The target was small ribosomal subunit protein bS6, from bacteria.

Target sequence: MKDFYYETMYILRADLTEEQVEQAIAKYQTLLTEAGAEVQDTQHRGKRRLAYLINKQREGIYVQINYTGDGSQIAPLERALRLSEEVLRFLTVKQEVRPPAPVAVEA

Starting minibinder sequence: GSEEEMKKALEKIAEEAKKRVEEAEKKGELSEEKMKEIFEEALKKVEKIKKKYGMPYYIKQRMLKLLFEFGVFHDYAYREFQ

Modelled complex:
């Protein structure tokens, strides 16, 4: 079975506390691992200005999850994101190029 | 290389789309219809890049990601292109 590399980006409401953000990140990471994905990286990309208002929010907290899987993980993840009141937007992209291995600092 | 030129061209399109959204909002002209217009025009410019570099699937996915990262998105358009 060929593994595919996925990136899911989602934008959280900017009015969440840091604890609420951490809980959301953990929720979606756990959802992916329970569905059989391997989470490679999670990036808290910080609060960013949106180009326009969404649900009266001018800013959003951007999070990116990089993971591998066979594709069966996408539907449950996106359903959870779609139903979550803290999520403003999300986007999943399938990457056809596996990311490079981490660079060793010293050998 | 041609891949680096392609990436710069896509970033320029996304940055122009962001500016158009910001300008429309400043003038009080931003609507769902205007957002759709801006988004679709950006994707039409991507078609020229797709023809030039010959990588349509990668180019489309990369452009969607760039627009998302710049906060330029429209739910209807995302559903049509996913």
């Amino acid at each position: 079975m060929k593994d595919f590399y996925y990136e899911t980006m989602y934008i959280l409401r900017a009015d969440l506390t840091e604890e609420q953000v951490e809980q959301a990140i953990a929720k979606y990471q756990t959802l992916l691992t329970e569905a059989g994905a391997e989470v490679q990286d999670t990036q808290h990309r910080g609060k960013r200005r949106l180009a326009y208002l969404i649900n009266k929010q001018r800013e959003g907290i951007y999070v990116q999850i990089n993971y591998t899987g066979d594709g069966s993980q996408i539907a449950p993840l996106e359903r959870a994101l779609r139903l979550s009141e803290e999520v403003l937007r999300f986007l999943t992209v399938k990457q056809e190029v596996r990311p490079p291995a981490p660079v060793a600092v010293e050998a | 290389g041609s891949e680096e030129e392609m990436k710069k061209a896509l970033e320029k399109i996304a940055e122009e789309a962001k500016k158009r959204v910001e300008e429309a909002e400043k003038k009080g002209e931003l609507s769902e219809e205007k957002m759709k217009e801006i988004f679709e025009e950006a994707l039409k410019k991507v078609e020229k890049i797709k023809k030039k570099y010959g990588m349509p699937y990668y180019i489309k996915q990369r452009m969607l990601k760039l627009l998302f990262e710049f906060g330029v998105f429209h739910d209807y358009a995302y559903r049509e292109f996913q």

All structures and binding effects here were predicted from modelled interfaces, not measured.

## Design 1

Met35Tyr + Phe68Met + Gln82Tyr was less likely to bind, by the model, than the starting design, which remained the baseline. On binder helix 3, Phe68 had nestled among the target's strand residues Met9, Ile11, Tyr62, Arg89, Phe90 and Leu91. Met35 on helix 2 had rested against target Tyr52, while the terminal Gln82 hardly reached the target. The variant could not be placed reliably. A flexible methionine may have filled the Phe68 site poorly, but that replacement was not tested alone.

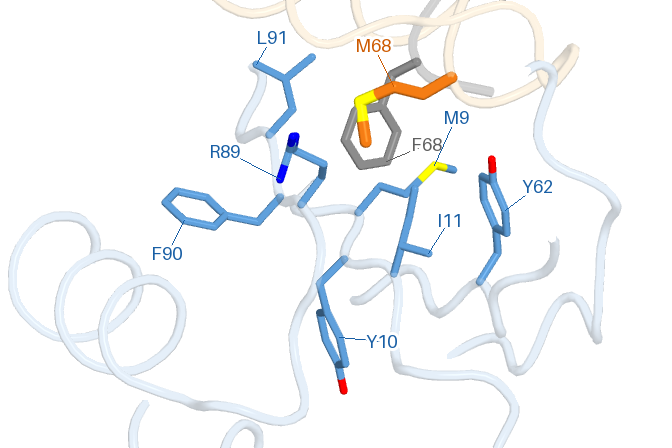
Phe68Met, with the old side chain in gray, the new one in orange, and target residues including Met9, Ile11 and Tyr62 in blue. These views use one predicted model apiece and draw its polar contacts as dashes; a bond that most other predictions lack is treated as absent in the text.

## Design 2

Tyr57Gln + Tyr58Arg + Leu64His + Glu69Ser, all on helix 3, had a negative predicted effect. Binder Glu69 had formed a salt bridge with target Arg45 and leaned on target Met9, whereas the other replaced residues made little or no contact. No dependable complex emerged. Serine's lack of charge and reach was one possible cause.

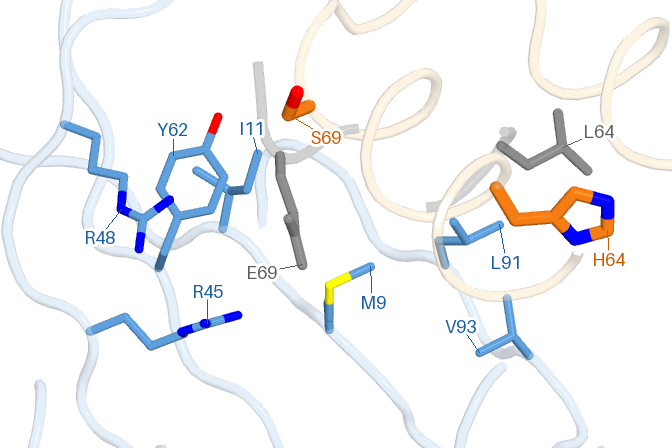
Glu69Ser and Leu64His laid onto the baseline pose, near target Met9, Arg45 and Leu91.

## Design 3

Gly71Leu alone made binding less likely in the model. Gly71, in the binder loop after helix 3, had lightly brushed target Ala51, Tyr52 and Tyr62, and with leucine the binding mode became uncertain. This turn probably needed glycine's small size or its backbone freedom.

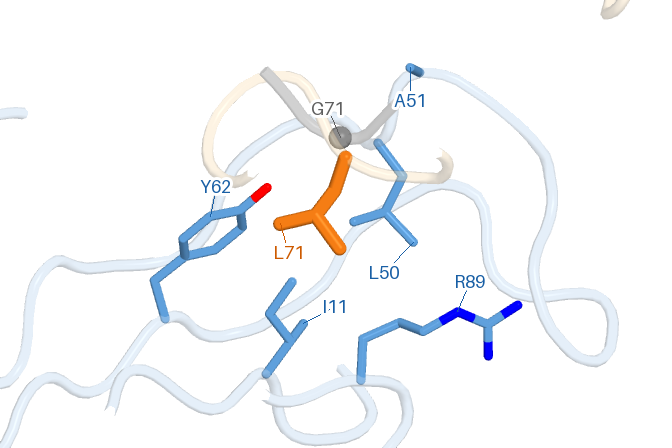
Gly71Leu beside target Leu50, Ala51 and Tyr62.

## Design 4

For Lys65Leu + Phe68Glu + Phe73Met + Gln82Phe, the predicted effect was negative. Lys65 on binder helix 3 had paired with target Glu7. Phe73, in the following loop, had lain against target Ile11, Ile54 and Arg89, its backbone hydrogen-bonded to target Tyr52. The model found no convincing placement. Removing the lysine's charge and both rings, or putting a carboxylate into the largely nonpolar Phe68 site, could each have contributed.

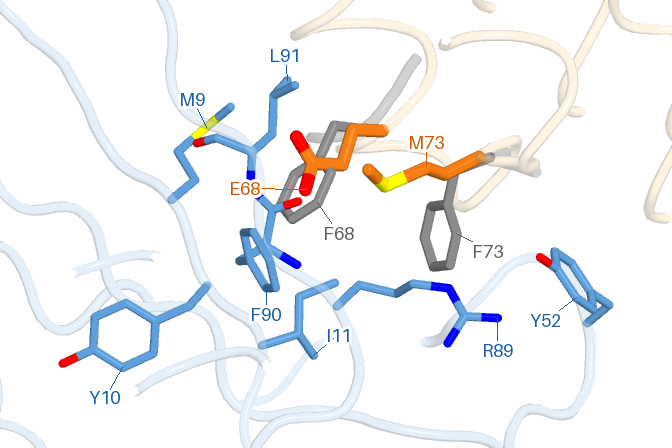
Phe68Glu and Phe73Met laid onto the baseline pose, with target Met9, Ile11, Tyr52 and Arg89.

## Design 5

Arg20Lys + Glu25Tyr + Tyr57His + Glu69Arg was more likely to bind, by the model, and became the baseline. On binder helix 1, position 25 gave up a salt bridge with target Arg58, but the new tyrosine covered Leu53 as well as Tyr52 in the target's loop. Arg69 lost the glutamate's bridge to target Arg45, and binder Lys20 and His57 made no lasting contact.

Elsewhere, binder Gly71 gained a hydrogen bond between its backbone and that of target Ala51. Binder Glu22 also met Ala51 and Lys65 reached target Val93, while Asp75 on helix 4 lost its bridge to target Arg89. A closer fit around the target loop may have outweighed the lost charge pairs, though no single replacement could be credited.

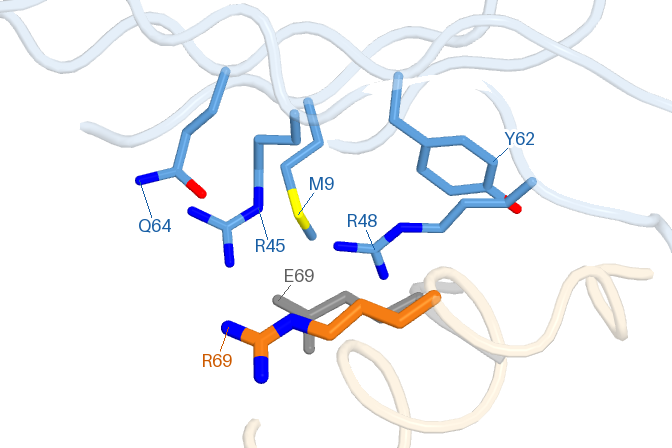
Glu69Arg near target Met9, Arg45, Arg48 and Tyr62.

## Design 6

With Val21Trp + Leu30Ile + Gly71Ile, modelled binding became far less likely. Binder Val21 on helix 1 and Leu30 in the next loop had both pressed against target Tyr52, and the Gly71 backbone had hydrogen-bonded to target Ala51 and Tyr62. The variant had no trustworthy pose. Crowding at position 71 would agree with Gly71Leu, although the bulky tryptophan could also have interfered.

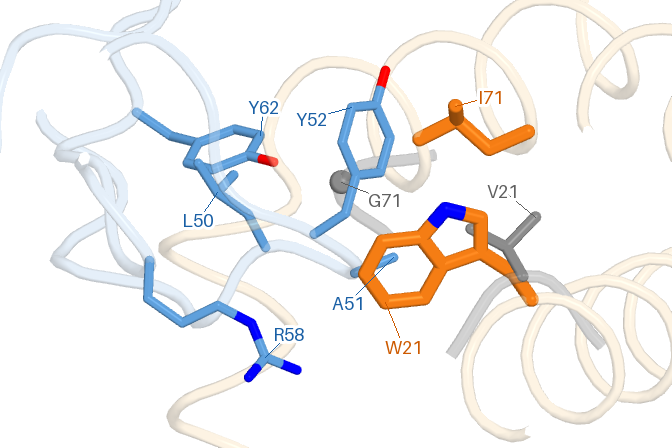
Gly71Ile and Val21Trp laid onto the baseline pose, beside target Ala51, Tyr52 and Tyr62.

## Design 7

Val21Trp + Gln61Trp + Phe68Tyr had a strongly negative predicted effect. Binder Val21 had contacted target Tyr52, Gln61 on helix 3 had rested on target Val93, and Phe68 had occupied the site around target Met9 and Ile11. Each replacement enlarged a side chain already against the target, so overpacking was plausible, but the complex was too uncertain to show it.

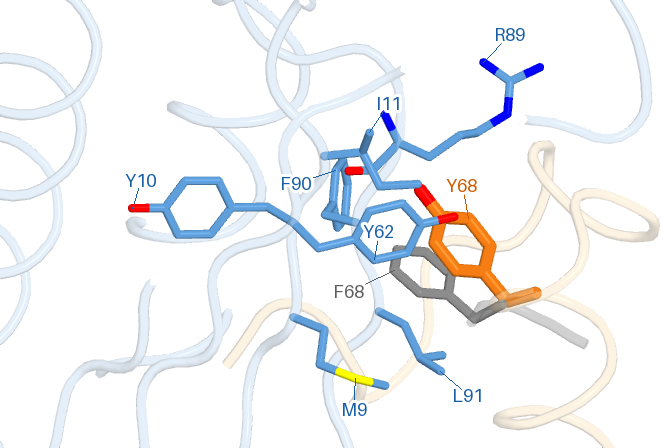
Phe68Tyr laid onto the baseline pose, among target Met9, Ile11, Tyr62 and Leu91.

## Design 8

The model rated Glu22Pro + Leu64Tyr + Lys65Met + Phe68Ala far less likely to bind. In the baseline, binder Glu22 had touched target Ala51, Leu64 had lain on target Leu91, and Lys65 had bridged to target Glu7. No reliable new contacts could be read. Alanine removed the central ring, methionine could not form the salt bridge, and proline may have distorted helix 1.

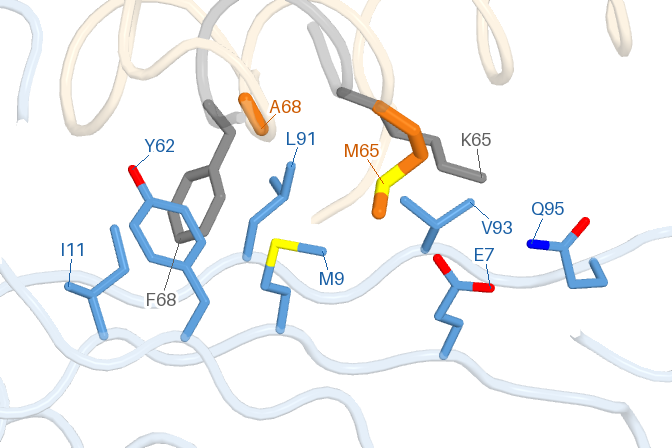
Phe68Ala and Lys65Met with target Glu7, Met9, Ile11 and Leu91.

## Design 9

The predicted effect of Tyr58Phe + Leu64Gln + Phe68Tyr + Phe70Tyr, all on helix 3, was strongly negative. Binder Tyr58 and Phe70 had only skimmed the target, while Leu64 and Phe68 had both packed against target Leu91. As in the other design carrying Phe68Tyr, the binder could not be positioned with confidence. A hydroxyl may have suited that site poorly, but other replacements accompanied it both times.

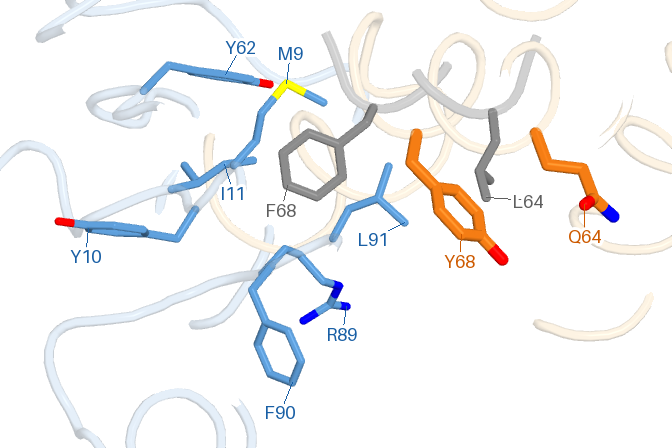
Phe68Tyr and Leu64Gln laid onto the baseline pose, near target Met9, Tyr62 and Leu91.

## Design 10

Glu22Met + Lys65Val + Phe68Trp lowered the modelled likelihood of binding. Binder Met22 kept the contact with target Ala51, and Trp68 retained the phenylalanine's partners while adding target Tyr10. However, the short Val65 lost the salt bridge to target Glu7 and only grazed target Met9 and Val93. Binder Gly71 also lost its hydrogen bond to target Tyr62. These losses apparently outweighed anything the larger ring offered.

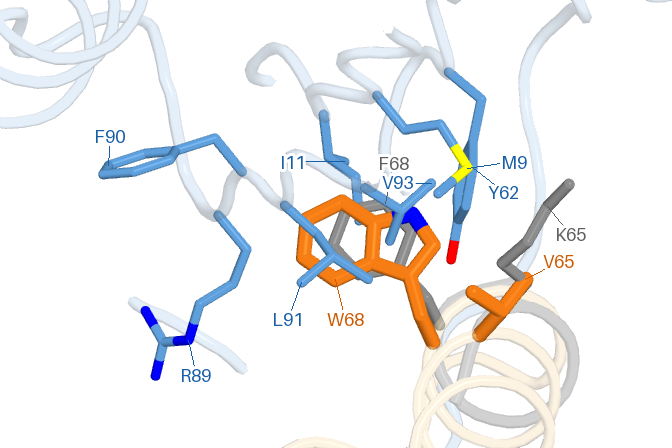
Phe68Trp and Lys65Val against target Met9, Ile11, Tyr62 and Val93.

## Design 11

Val72Ala alone had a large negative predicted effect. This binder loop residue had made only glancing contact with target Ala51, yet shortening it left the model without a dependable complex. That small contact did not explain so large a change.

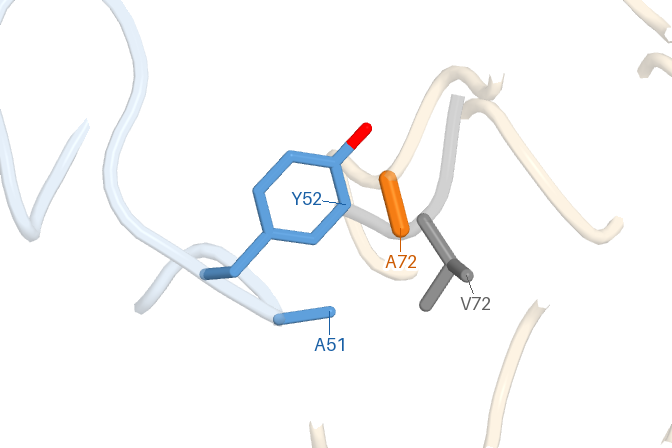
Val72Ala beside target Ala51 and Tyr52.

## Design 12

Lys26Glu alone left the design far less likely to bind, by the model. Lys26 on binder helix 1 had no persistent target partner, and the variant's placement was unresolved. The replacement reversed a charge, but the contacts offered no explanation.

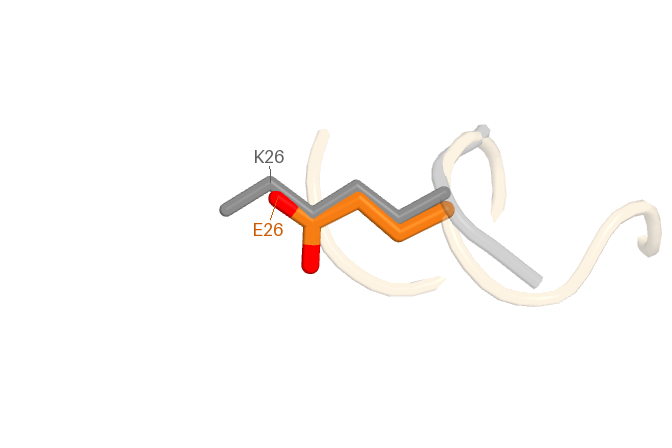
Lys26Glu laid onto the baseline pose, with no target residue close enough to be drawn.

## Design 13

Leu43His + Phe73Tyr + His74Asn had a strongly positive predicted effect and was carried forward as the baseline. In the binder loop, the backbone hydrogen bond of position 73 moved from target Tyr52 to target Arg89, and Tyr73 lay against target Leu91 as well as Arg89. Asn74 hydrogen-bonded to target Tyr52, which the histidine had scarcely reached. His43 on helix 2, like the leucine, stayed out of contact.

Binder Phe68 also gained target Tyr10, while Tyr78 on helix 4 left target Leu91. The gain plausibly came from the binder loop now bonding to both the target's loop and its strand, although the replacements were not separated.

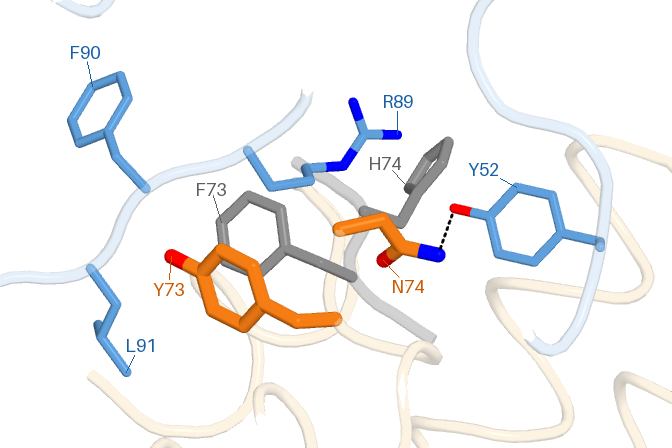
Phe73Tyr and His74Asn with target Tyr52, Arg89, Phe90 and Leu91.

## Design 14

Arg69Glu, a return to the starting residue, made binding more likely in the model and joined the baseline. Both side chains made only light contact around target Met9, Arg48 and Tyr62, with the glutamate also approaching target Arg45. A negative charge probably suited these neighbouring arginines better. This suggested that design 5 had improved despite its Glu69Arg replacement.

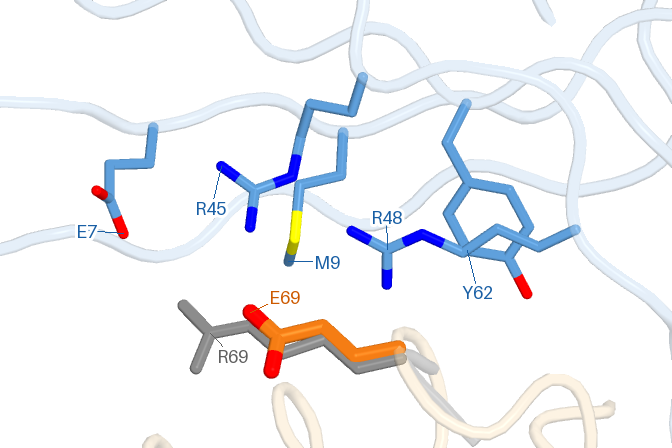
Arg69Glu near target Glu7, Met9, Arg45, Arg48 and Tyr62.

## Design 15

The predicted effect of Tyr76Val was roughly neutral, and the baseline kept its tyrosine. Neither side chain at this position on binder helix 4 engaged the target consistently, which fitted the lack of change.

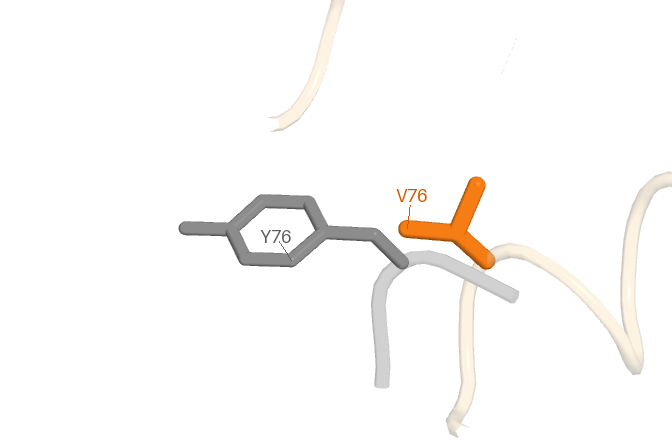
Tyr76Val, with no target residue near enough to be drawn.

## Design 16

By the model, Lys26Glu + Met63Phe + Val72Ala was more likely to bind, and it became the baseline. Binder Glu26 formed salt bridges with target Arg49 and Arg58, where the lysine had had no partner. Binder Glu22 traded its contact with target Ala51 for a bridge to that same Arg58, which binder Tyr25 now also touched. Ala72 met target Ala51 more loosely than valine had, and position 63 on helix 3 remained off the interface.

The new charge pairs were a plausible source of the gain. Yet Lys26Glu and Val72Ala had each been strongly negative alone on an earlier baseline. The intervening changes, Met63Phe or the combination itself may have altered their effects.

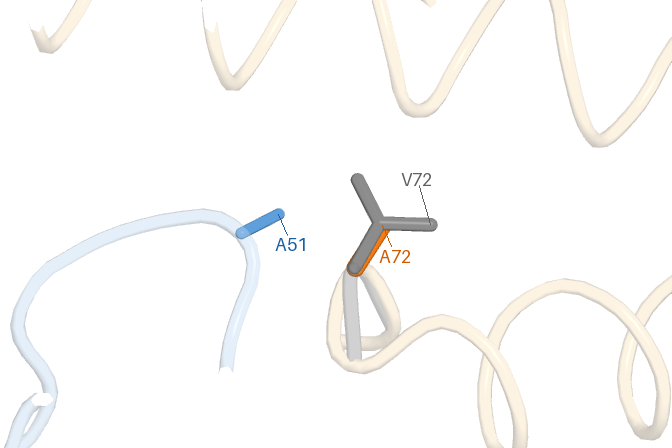
Val72Ala next to target Ala51.

## Design 17

For Tyr25Trp + Leu64Phe + Phe70Trp, the predicted effect was strongly negative, so the baseline stood. Binder Trp25 kept target Tyr52 and Leu53 but lost target Arg58, as did binder Glu26. The larger side chains at 64 and 70 still only brushed the target. Binder Asn74 lost its hydrogen bond to target Tyr52, and the Tyr73 backbone bond switched from target Arg89 back to Tyr52. New packing of binder Lys18 on target Ala51 and Tyr73 on target Arg89 apparently did not make up for the disrupted polar contacts.

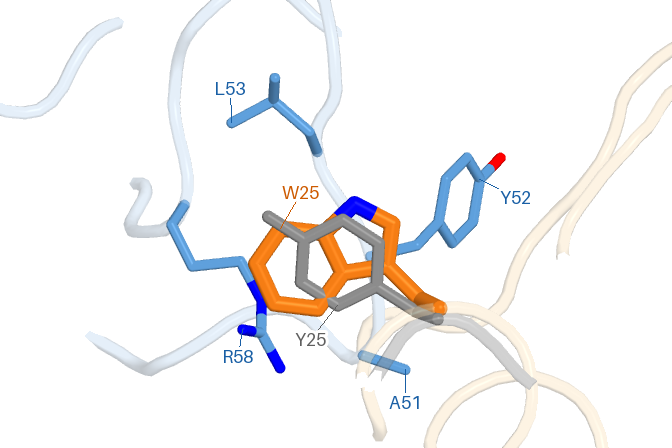
Tyr25Trp, with the baseline binder laid onto the new pose, beside target Ala51, Tyr52, Leu53 and Arg58.

## What the predictions favored

Design 16 was the best overall, with a confidently modelled interface, and was predicted to be far more likely to bind than the start. It carried Arg20Lys + Glu25Tyr + Lys26Glu + Leu43His + Tyr57His + Met63Phe + Val72Ala + Phe73Tyr + His74Asn.

Final sequence: GSEEEMKKALEKIAEEAKKKVEEAYEKGELSEEKMKEIFEEAHKKVEKIKKKYGMPHYIKQRFLKLLFEFGAYNDYAYREFQ

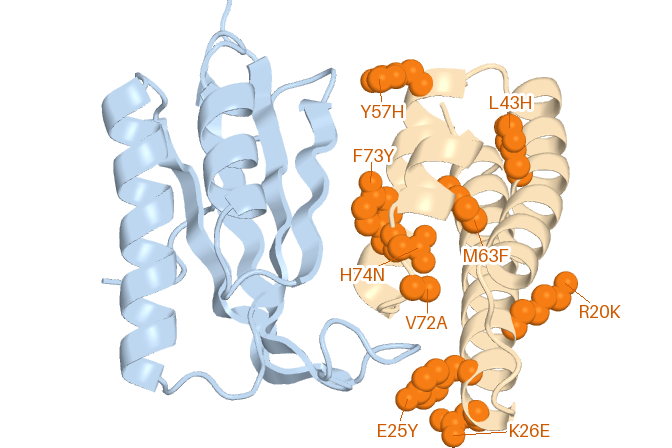
The final complex, with the target in pale blue, the binder in pale orange and side chains that differ from the start as orange spheres.

Against the target's strands, the predictions favored phenylalanine at binder position 68, seated among target Met9, Ile11, Tyr62 and Leu91. Complementary charges flanked it: binder Lys65 paired with target Glu7 and, in the final model, Glu69 with target Arg45. Binder Gln61 rested on target Val93 and hydrogen-bonded to the backbone of target Lys94.

At the target's loop, the favored design surrounded Tyr52 with the hydrophobic side chains of binder Val21, Tyr25, Leu30 and Met35. Binder Glu22 and Glu26 met the nearby target arginines, although Glu26 was favored only in its later context. The binder's own loop did best with glycine at 71 for close backbone bonding, together with Tyr73 and Asn74 bonding to target Arg89 and Tyr52, respectively.

The predictions argued against a bulky side chain at binder position 71 and arginine at 69. They also disfavored every design that replaced Phe68, removed the Lys65 charge or put tryptophan at the interface, though those changes were only tested alongside others.